# Side-chain recognition between a minibinder and a Devosia cupin

An aspartate stands out on a helix of the target, a cupin type-2 domain-containing protein from unclassified Devosia, placing a negative charge beside a patch of isoleucine and leucine. An 88-residue minibinder lays its second and third helices across this site. All structures and binding effects described here are computed, not measured.

Target sequence: MAPFPRAIVSFPTTPPNGKTARGDDVRVQVRSAETAGRMGAWTAVIAPGTGPSWHTHSRETELFSVISGSFRFWCGTDSWTAGPGSVIVLPPHILHQWVNIGTEPGELFAMVTPGGFEQMFIDFRTIGEVSDADVLAIESGLGVTDGPAPAGAPSDPTG

Starting binder: SRRDEFDSLRAFLRAFRSNPEKAGDFLLELAREHNESGDDPNSPLSLFIRAATRAYVLLLKARKSGDPEAIEEILDAAAELLDELAEQ

Co-folded model of the target and the binder:
């Protein structure tokens, strides 16, 4: 396991350097290369009523912490409402989804282990306008697979 | 095999150079087949697909720049990376 020789520090005043496919501002705060592949981390500001489609990750465990606002998380058939300070860990290979259930923008901290997935947000920002087909190809290449909402769970939050 | 995987990535890069609209479709199809299998994320195929994704993103960036020299430099760097992975 390769060492990394220094502490990594990222302050909340760091300007956004990435975006989601939906256009949410993302602040990638820890990159995989900085941790010799161990993790990546970012914060994102999420508009009310929005979130990702139902999906799985084939590689990463994801940790989320709610910085502000109110979010609903689903993983398989389980779900939770999460306010500030909540921590949710989503294992690989299990369908999950989340949504900002508040009326104001909310903020999430996220971490993945192993690192690497966070580069996608930087890529989306630097490419600029990407087609839906390009987004799908890139996400799929990173091991993200969309799937249908489980029985008794809501459909995707934007649809 | 590992050789087949790297030949497939070289074919992907060749397709992107000649018909970029098809390269994204190729990547998507390869990734879906792999993701459905549930294979080890550190397997040679998993690493190959991640490298192909990296190359695709870089080529999209280079195409937007409109600099044909940058596109060729990216393709050459991608090919060099594939040769290094094949030697592991």
């Amino acid at each position: 396991m390769a060492p990394f020789p220094r502490a990594i520090v990222s302050f909340p005043t760091t300007p956004p350097n990435g975006k989601t496919a939906r256009g949410d501002d993302v602040r990638v705060q820890v990159r995989s290369a900085e941790t010799a592949g161990r993790m990546g981390a970012w914060t994102a500001v999420i508009a009310p009523g929005t979130g990702p489609s139902w999906h799985t990750h084939s590689r990463e465990t994801e940790l989320f912490s709610v910085i502000s606002g109110s979010f609903r998380f689903w993983c398989g058939t389980d779900s939770w409402t999460a306010g500030p300070g909540s921590v949710i860990v989503l294992p690989p290979h299990i369908l999950h989804q989340w949504v900002n259930i508040g009326t104001e923008p909310g903020e999430l901290f996220a971490m993945v282990t192993p690192g690497g997935f966070e580069q996608m947000f930087i890529d989306f920002r630097t490419i600029g306008e990407v087609s839906d087909a390009d987004v799908l190809a890139i996400e799929s290449g990173l091991g993200v697979t969309d799937g249908p909402a489980p029985a008794g769970a809501p459909s995707d939050p934007t649809g | 095999s590992r050789r087949d995987e790297f030949d497939s990535l070289r074919a992907f890069l060749r397709a992107f150079r000649s018909n970029p609209e098809k390269a994204g479709d190729f990547l998507l199809e390869l990734a879906r087949e792999h993701n459905e299998s549930g294979d080890d994320p550190n397997s040679p195929l998993s690493l190959f697909i991640r490298a192909a994704t990296r190359a695709y993103v870089l080529l999209l960036k280079a195409r937007k720049s409109g600099d044909p020299e940058a596109i060729e430099e990216i393709l050459d760097a991608a090919a060099e990376l594939l040769d290094e992975l094949a030697e592991q």

The aspartate is target Asp123, initially paired with binder Arg54 and Lys61. Each candidate makes two mutations in the working design, the best binder so far. Mutated residues always belong to the binder, and residues numbered above 100 to the target.

1. Isoleucine goes in place of both Leu28, which rests on Leu136 and Ala137, and Lys64, which lies against Ile127 and hydrogen-bonds to the Glu129 backbone. The candidate ranks lower. Ile28 keeps the same partners, but Ile64 only grazes the target, and binder Arg50 loses its links to target Glu60 and Leu142. The missing polar contacts may explain the decline.

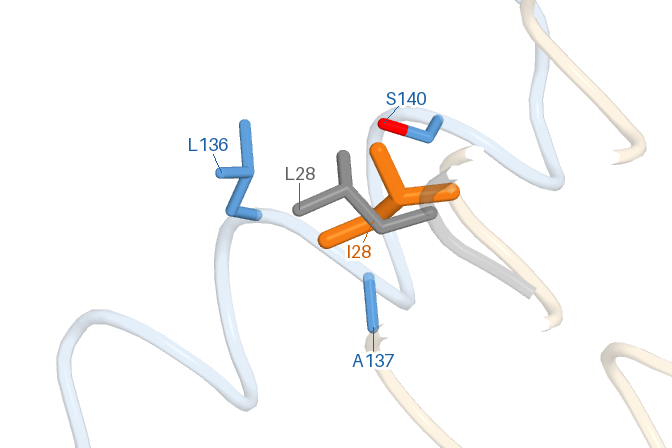
Isoleucine (orange) in place of binder Leu28 (gray), with target Leu136, Ala137 and Ser140 (blue). The close-ups each come from a single predicted structure, whose polar contacts are dashed; the text counts only contacts that most of the models share.

2. This candidate has phenylalanine in place of Leu60, which touches Ile127 and Asp134, and tyrosine in place of Lys61, which engages Asp123, Thr126 and Ile127. It comes out far behind in the prediction. The binder sits differently, with Phe60 making no lasting contact and Tyr61 hydrogen-bonding to Asp123 while reaching Ile138, Gly141 and Leu142. The original arrangement probably cannot accommodate both rings.

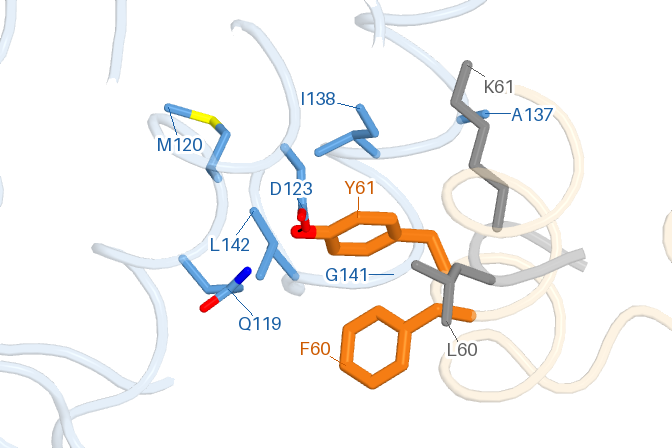
Tyrosine in place of Lys61 and phenylalanine in place of Leu60, the old binder overlaid on the new pose, near target Asp123, Ile138 and Leu142.

3. Leucine is put in place of Asn35, which bonds to the Ser140 backbone and touches Gly143, and of Arg54, which meets Gln119 and Asp123. The pair is predicted to be harmless but brings no gain, and is not kept. The binder shifts, with Leu35 on Gly143 and Leu54 against Asp123, Ile127 and Ile138. New hydrogen bonds from binder Asn42 to target Ser32 and Gly115 may offset the lost polar links.

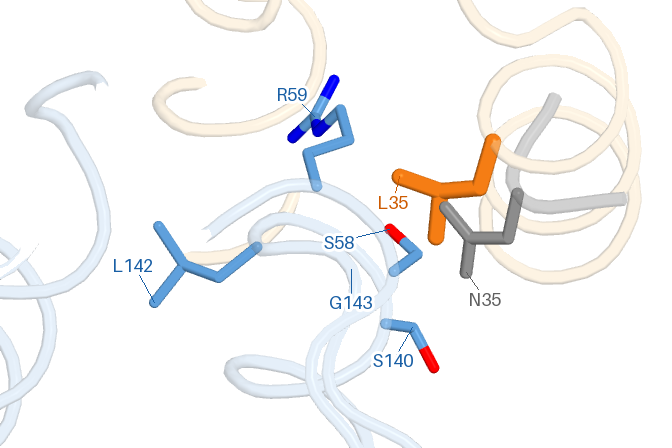
Leucine in place of Asn35, the old binder overlaid on the new pose, near target Ser140 and Gly143.

4. Leucine in place of Arg32, which only brushes Leu136, accompanies arginine in place of Lys64, the partner of Ile127 and Glu129. The modelled interface deteriorates. Leu32 scarcely reaches Ser140, while Arg64 bonds to the backbones of both Ile127 and Glu129. Binder Arg50 again loses target Glu60 and Leu142, so the cost may lie away from the mutated positions.

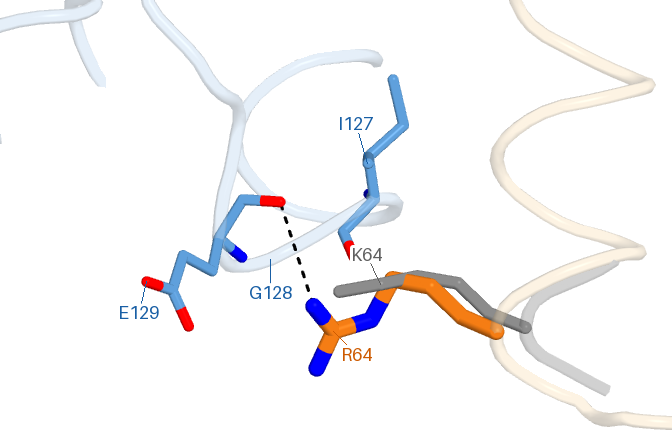
Arginine in place of Lys64, beside target Ile127, Gly128 and Glu129.

5. The mutations are leucine in place of Ala31, which sits against Ser140, and proline in place of Val57, which lies among Asp123, Ile127 and Ile138. The candidate ranks far lower, and no reliable placement emerges. Proline lacks the amide hydrogen that a helix needs and probably distorts the third helix, although leucine may also crowd Ser140.

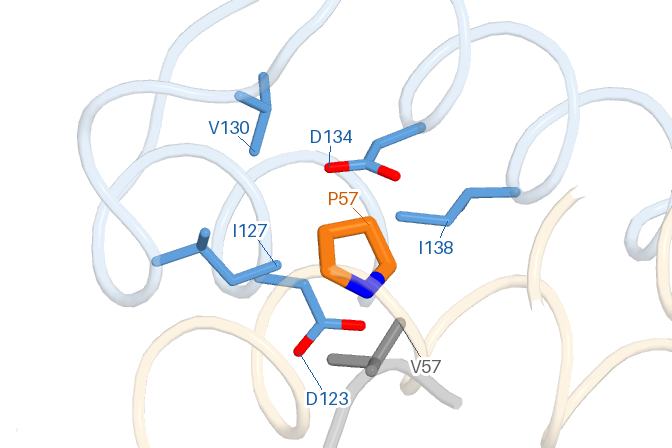
Proline in place of Val57, superposed on the earlier pose, with target Asp123, Ile127 and Ile138.

6. Leucine in place of Ala31, the neighbor of Ser140, now comes with isoleucine in place of Arg54, the partner of Gln119 and Asp123. The result is greatly inferior by the score, and its binding geometry is uncertain. Since candidate 3 tolerates losing Arg54, suspicion falls on bulk at position 31, though branched isoleucine could carry its own penalty in a helix.

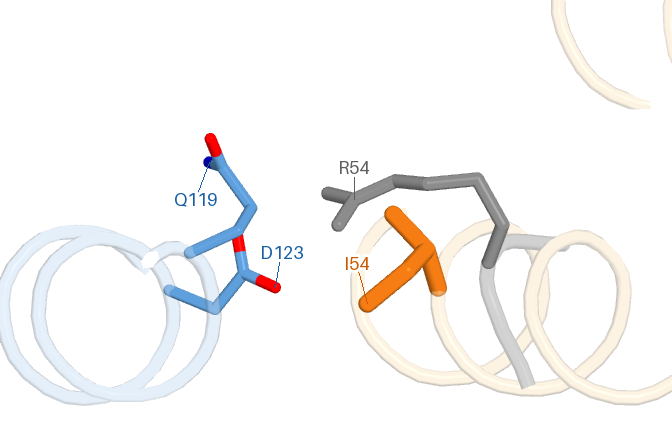
Isoleucine in place of Arg54, superposed on the earlier pose, with target Gln119 and Asp123.

7. Serine goes in place of Thr53, which nestles against Ile138, Gly141 and Leu142 and bonds to the Gly141 backbone, and tryptophan in place of Lys64, beside Ile127 and Glu129. The modelled interface deteriorates sharply, leaving no trustworthy arrangement. Serine keeps the hydroxyl but lacks a methyl group that may fill this nonpolar patch, while tryptophan may fit poorly where a flexible amine meets backbone.

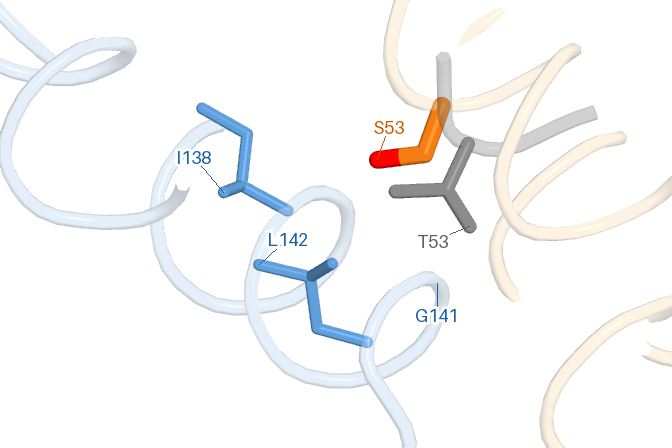
Serine in place of Thr53, facing target Ile138, Gly141 and Leu142.

8. Threonine is put in place of Leu28, which touches Leu136 and Ala137, and isoleucine in place of Leu30, which has no regular target partner. The candidate comes out ahead in the prediction and becomes the working design. Thr28 retains Leu136, Ile30 stays out of contact, and binder Tyr56 gains Ala137. A smaller residue at 28 may let the helices settle better, but Ile30 could equally act through the binder's own packing.

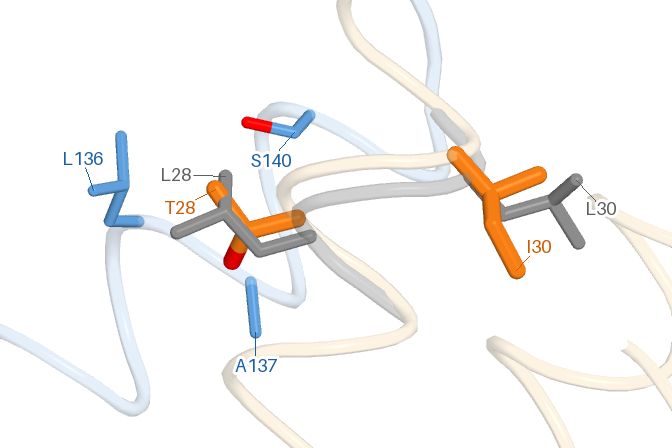
Threonine in place of Leu28 and isoleucine in place of Leu30, with target Leu136, Ala137 and Ser140.

9. This candidate carries tryptophan in place of Tyr56, which bonds to Asp134 and covers Ala137 and Ile138, and histidine in place of Lys64, which touches Ile127 and bonds to its backbone. It ranks lower. Trp56 merely skims its three neighbors, and His64 keeps only the backbone bond. Loss of the tyrosine hydroxyl and looser packing are both plausible causes.

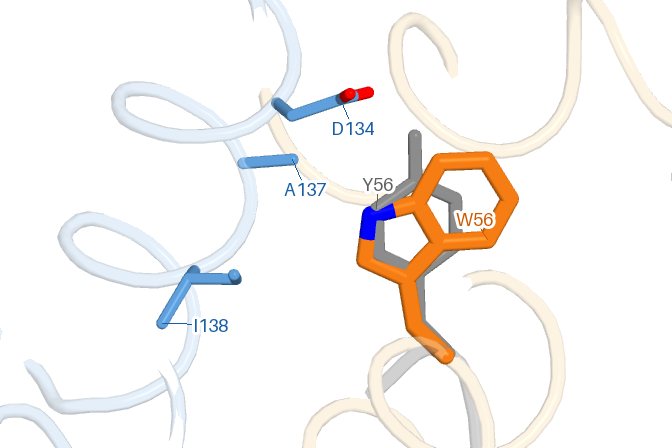
Tryptophan in place of Tyr56, near target Asp134, Ala137 and Ile138.

10. Arginine goes in place of Asn35, which contacts target Ser58, Ser140 and Gly143, and leucine in place of Lys64, bonded to the Ile127 backbone. Together they are predicted to be very harmful. Arg35 turns to Thr145, Leu64 touches Ile127 without a hydrogen bond, and binder Thr53 loses Ile138. Giving up backbone bonds at both ends of the site probably loosens the fit.

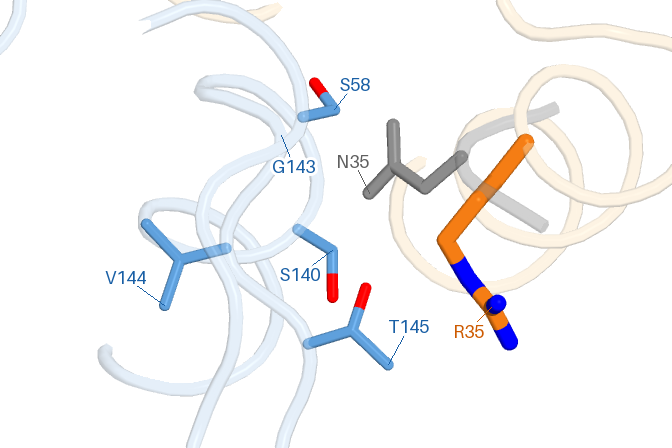
Arginine in place of Asn35, with target Ser58, Ser140, Gly143 and Thr145.

11. Lysine in place of Thr28, which rests on Leu136, is paired with arginine in place of Leu47, which makes no consistent target contact. The candidate is inferior by the score. Lys28 touches Leu136 and Ala137, and Arg47 finds no partner, so the contacts do not explain the result.

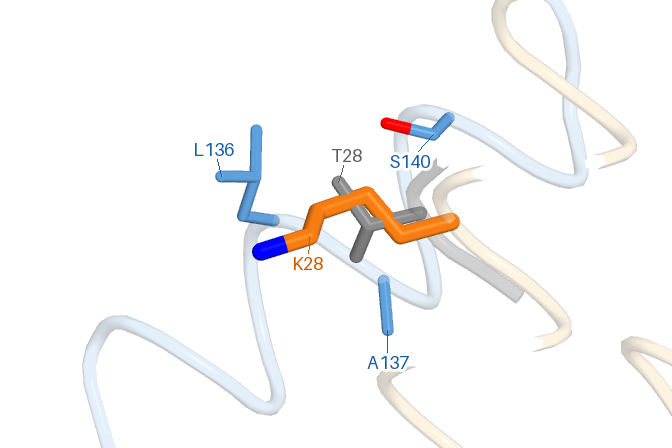
Lysine in place of Thr28, beside target Leu136, Ala137 and Ser140.

12. Valine is put in place of Ile49, which covers Gly141, and glycine in place of Tyr56, the partner of Asp134, Ala137 and Ile138. The pair comes out far behind in the prediction, with no dependable docking position. Glycine removes both ring and hydroxyl and tends to destabilize helices, making it the likelier cause, though valine's share is unknown.

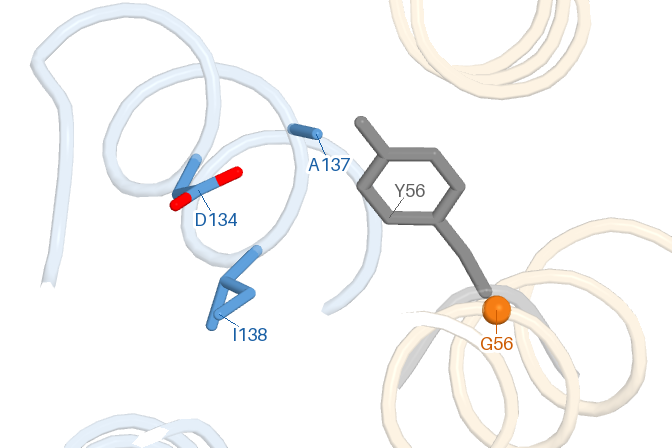
Glycine in place of Tyr56, opposite target Asp134, Ala137 and Ile138.

13. The mutations are alanine in place of Gly24, which hardly reaches Ala137, and valine in place of Pro41, a loop residue against target Arg59. The modelled interface improves, and both join the working design. Ala24 meets Ala133 and Val41 keeps target Arg59, although binder Tyr56 leaves Ala137 and Ile138. The added methyl may fill a gap and steady the second helix, while valine may relax the loop.

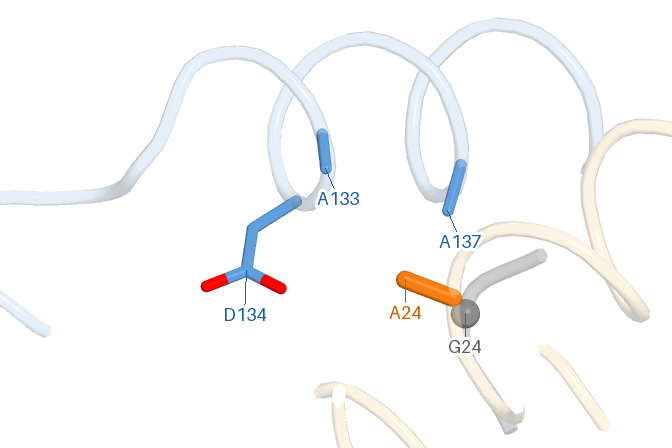
Alanine in place of Gly24, near target Ala133, Asp134 and Ala137.

14. Methionine goes in place of Ile49, over Gly141, and glutamine in place of Arg54, salt-bridged to Asp123. The ranking is essentially unchanged, and the working design stands. Met49 and Gln54 only brush Gly141 and Gln119, respectively, and binder Lys61 loses its polar links to Asp123 and Thr126. New packing, of binder Val57 on Ile127 and binder Asn35 on target Ser58, may compensate.

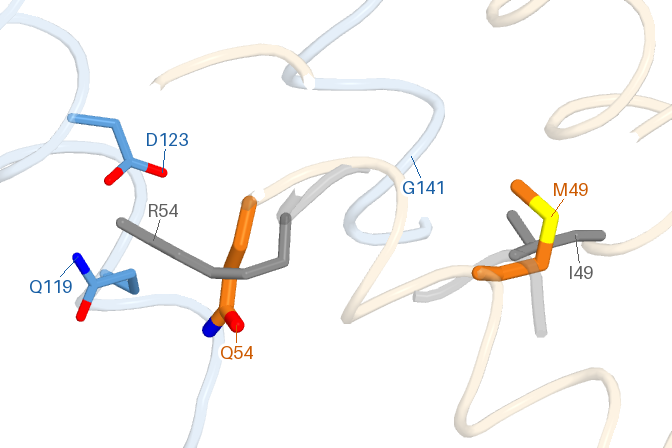
Glutamine in place of Arg54 and methionine in place of Ile49, with target Gln119, Asp123 and Gly141.

15. This candidate has glutamine in place of Asn35, which touches Gly143 and bonds to Ser140 and Thr145, and phenylalanine in place of Leu60, against Ile127 and Asp134. It ranks much lower and cannot be placed with confidence. Phenylalanine also features in candidate 2, suggesting that a ring fits badly here, but glutamine's extra length could also misalign the amide.

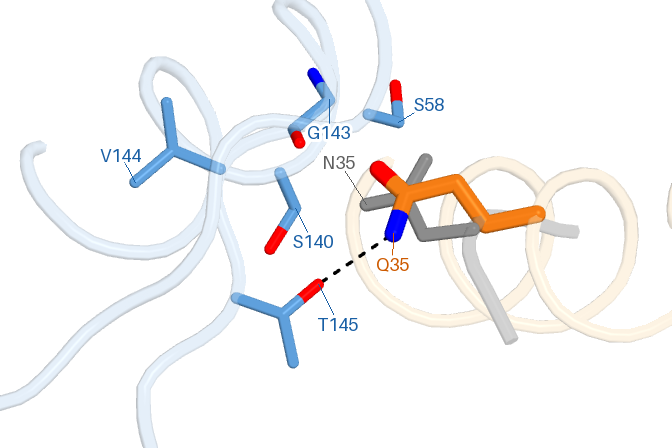
Glutamine in place of Asn35, near target Ser140, Gly143 and Thr145.

16. Histidine in place of Arg54, which pairs with Asp123, accompanies asparagine in place of Tyr56, which leans on and bonds to Asp134. The combination is predicted to be severely harmful. No credible complex is available to inspect, but the shorter side chains may fall short of both aspartates.

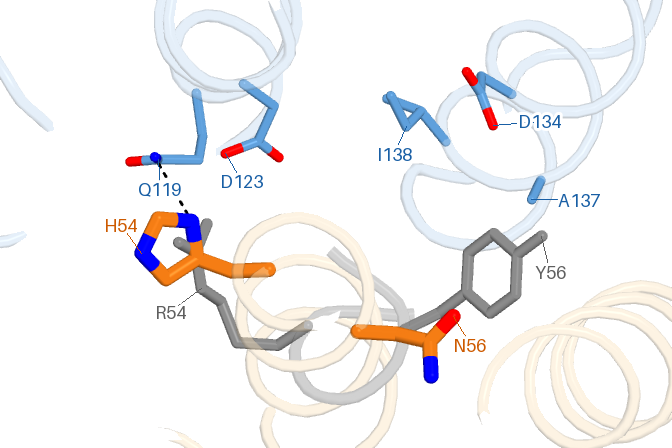
Histidine in place of Arg54 and asparagine in place of Tyr56, with target Asp123 and Asp134.

17. Tryptophan is put in place of Val41, against target Arg59, and arginine in place of Lys64, bonded to the Ile127 and Glu129 backbones. The candidate comes out behind in the prediction. Trp41 keeps its partner, Arg64 touches both of its own but bonds only to Ile127, and binder Thr53 loses Ile138. The salt bridge from binder Lys61 also disappears, suggesting that added bulk nudges the third helix.

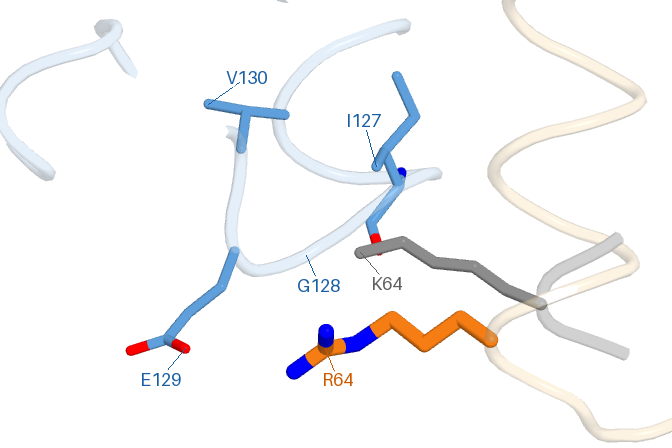
Arginine in place of Lys64, with target Ile127, Glu129 and Val130.

18. Glutamate goes in place of Ala31, which faces Ser140, and isoleucine in place of Val41, the neighbor of target Arg59. The result is far inferior by the score. Ile41 keeps that contact and Glu31 reaches Ser140 and the Gly141 backbone, but binder Leu27 and Asn35 lose Ala137 and Gly143, respectively. As suspected for leucine, a larger residue at 31 may wedge the second helix away.

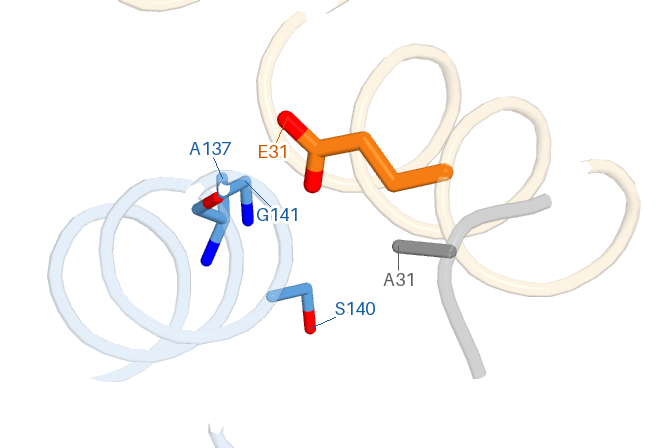
Glutamate in place of Ala31, facing target Ala137, Ser140 and Gly141.

The best design overall is candidate 13, which ranks far higher than the start in the prediction. It carries alanine in place of Gly24, threonine in place of Leu28, isoleucine in place of Leu30 and valine in place of Pro41.

Final binder: SRRDEFDSLRAFLRAFRSNPEKAADFLTEIAREHNESGDDVNSPLSLFIRAATRAYVLLLKARKSGDPEAIEEILDAAAELLDELAEQ

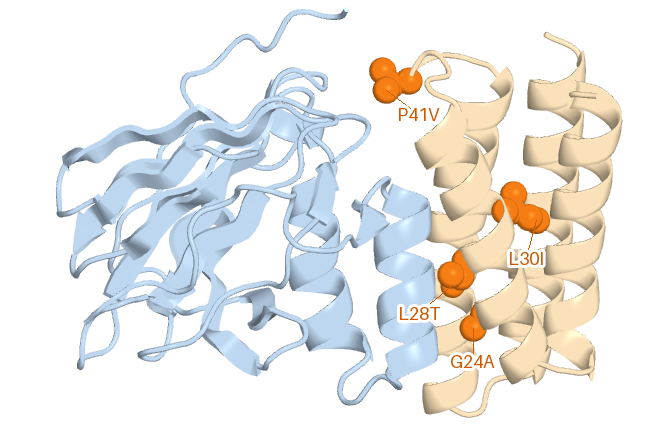
The whole final complex, with the target pale blue, the binder pale orange and side chains that differ from the start as orange spheres.

Because mutations always come in pairs, the preferences of single positions are inferences. Along the target helix bearing Ala133, Leu136, Ala137 and Ser140, the predictions favor compact binder residues: alanine at 24, threonine at 28 and alanine at 31, alongside Leu27. Binder Asn35 supplies hydrogen bonds to Ser140 and Thr145, although leucine is tolerated there in a shifted pose, and valine at 41 suffices against target Arg59.

On the binder's third helix, the predictions favor Thr53, Val57 and Leu60 as modestly sized partners for the patch around Ile127, Ile138 and Gly141. Polar groups surround them, with Tyr56 bonding to Asp134, Lys61 to Asp123 and Thr126, and Lys64 to the backbone of Ile127 and Glu129. The salt bridges to Asp123, conspicuous as they are, appear replaceable when other contacts compensate. The predictions argue against enlarging Ala31, putting aromatic rings at 60 and 61, introducing proline or glycine into the third helix, and replacing Tyr56 or Lys64, since every candidate that does so ranks lower.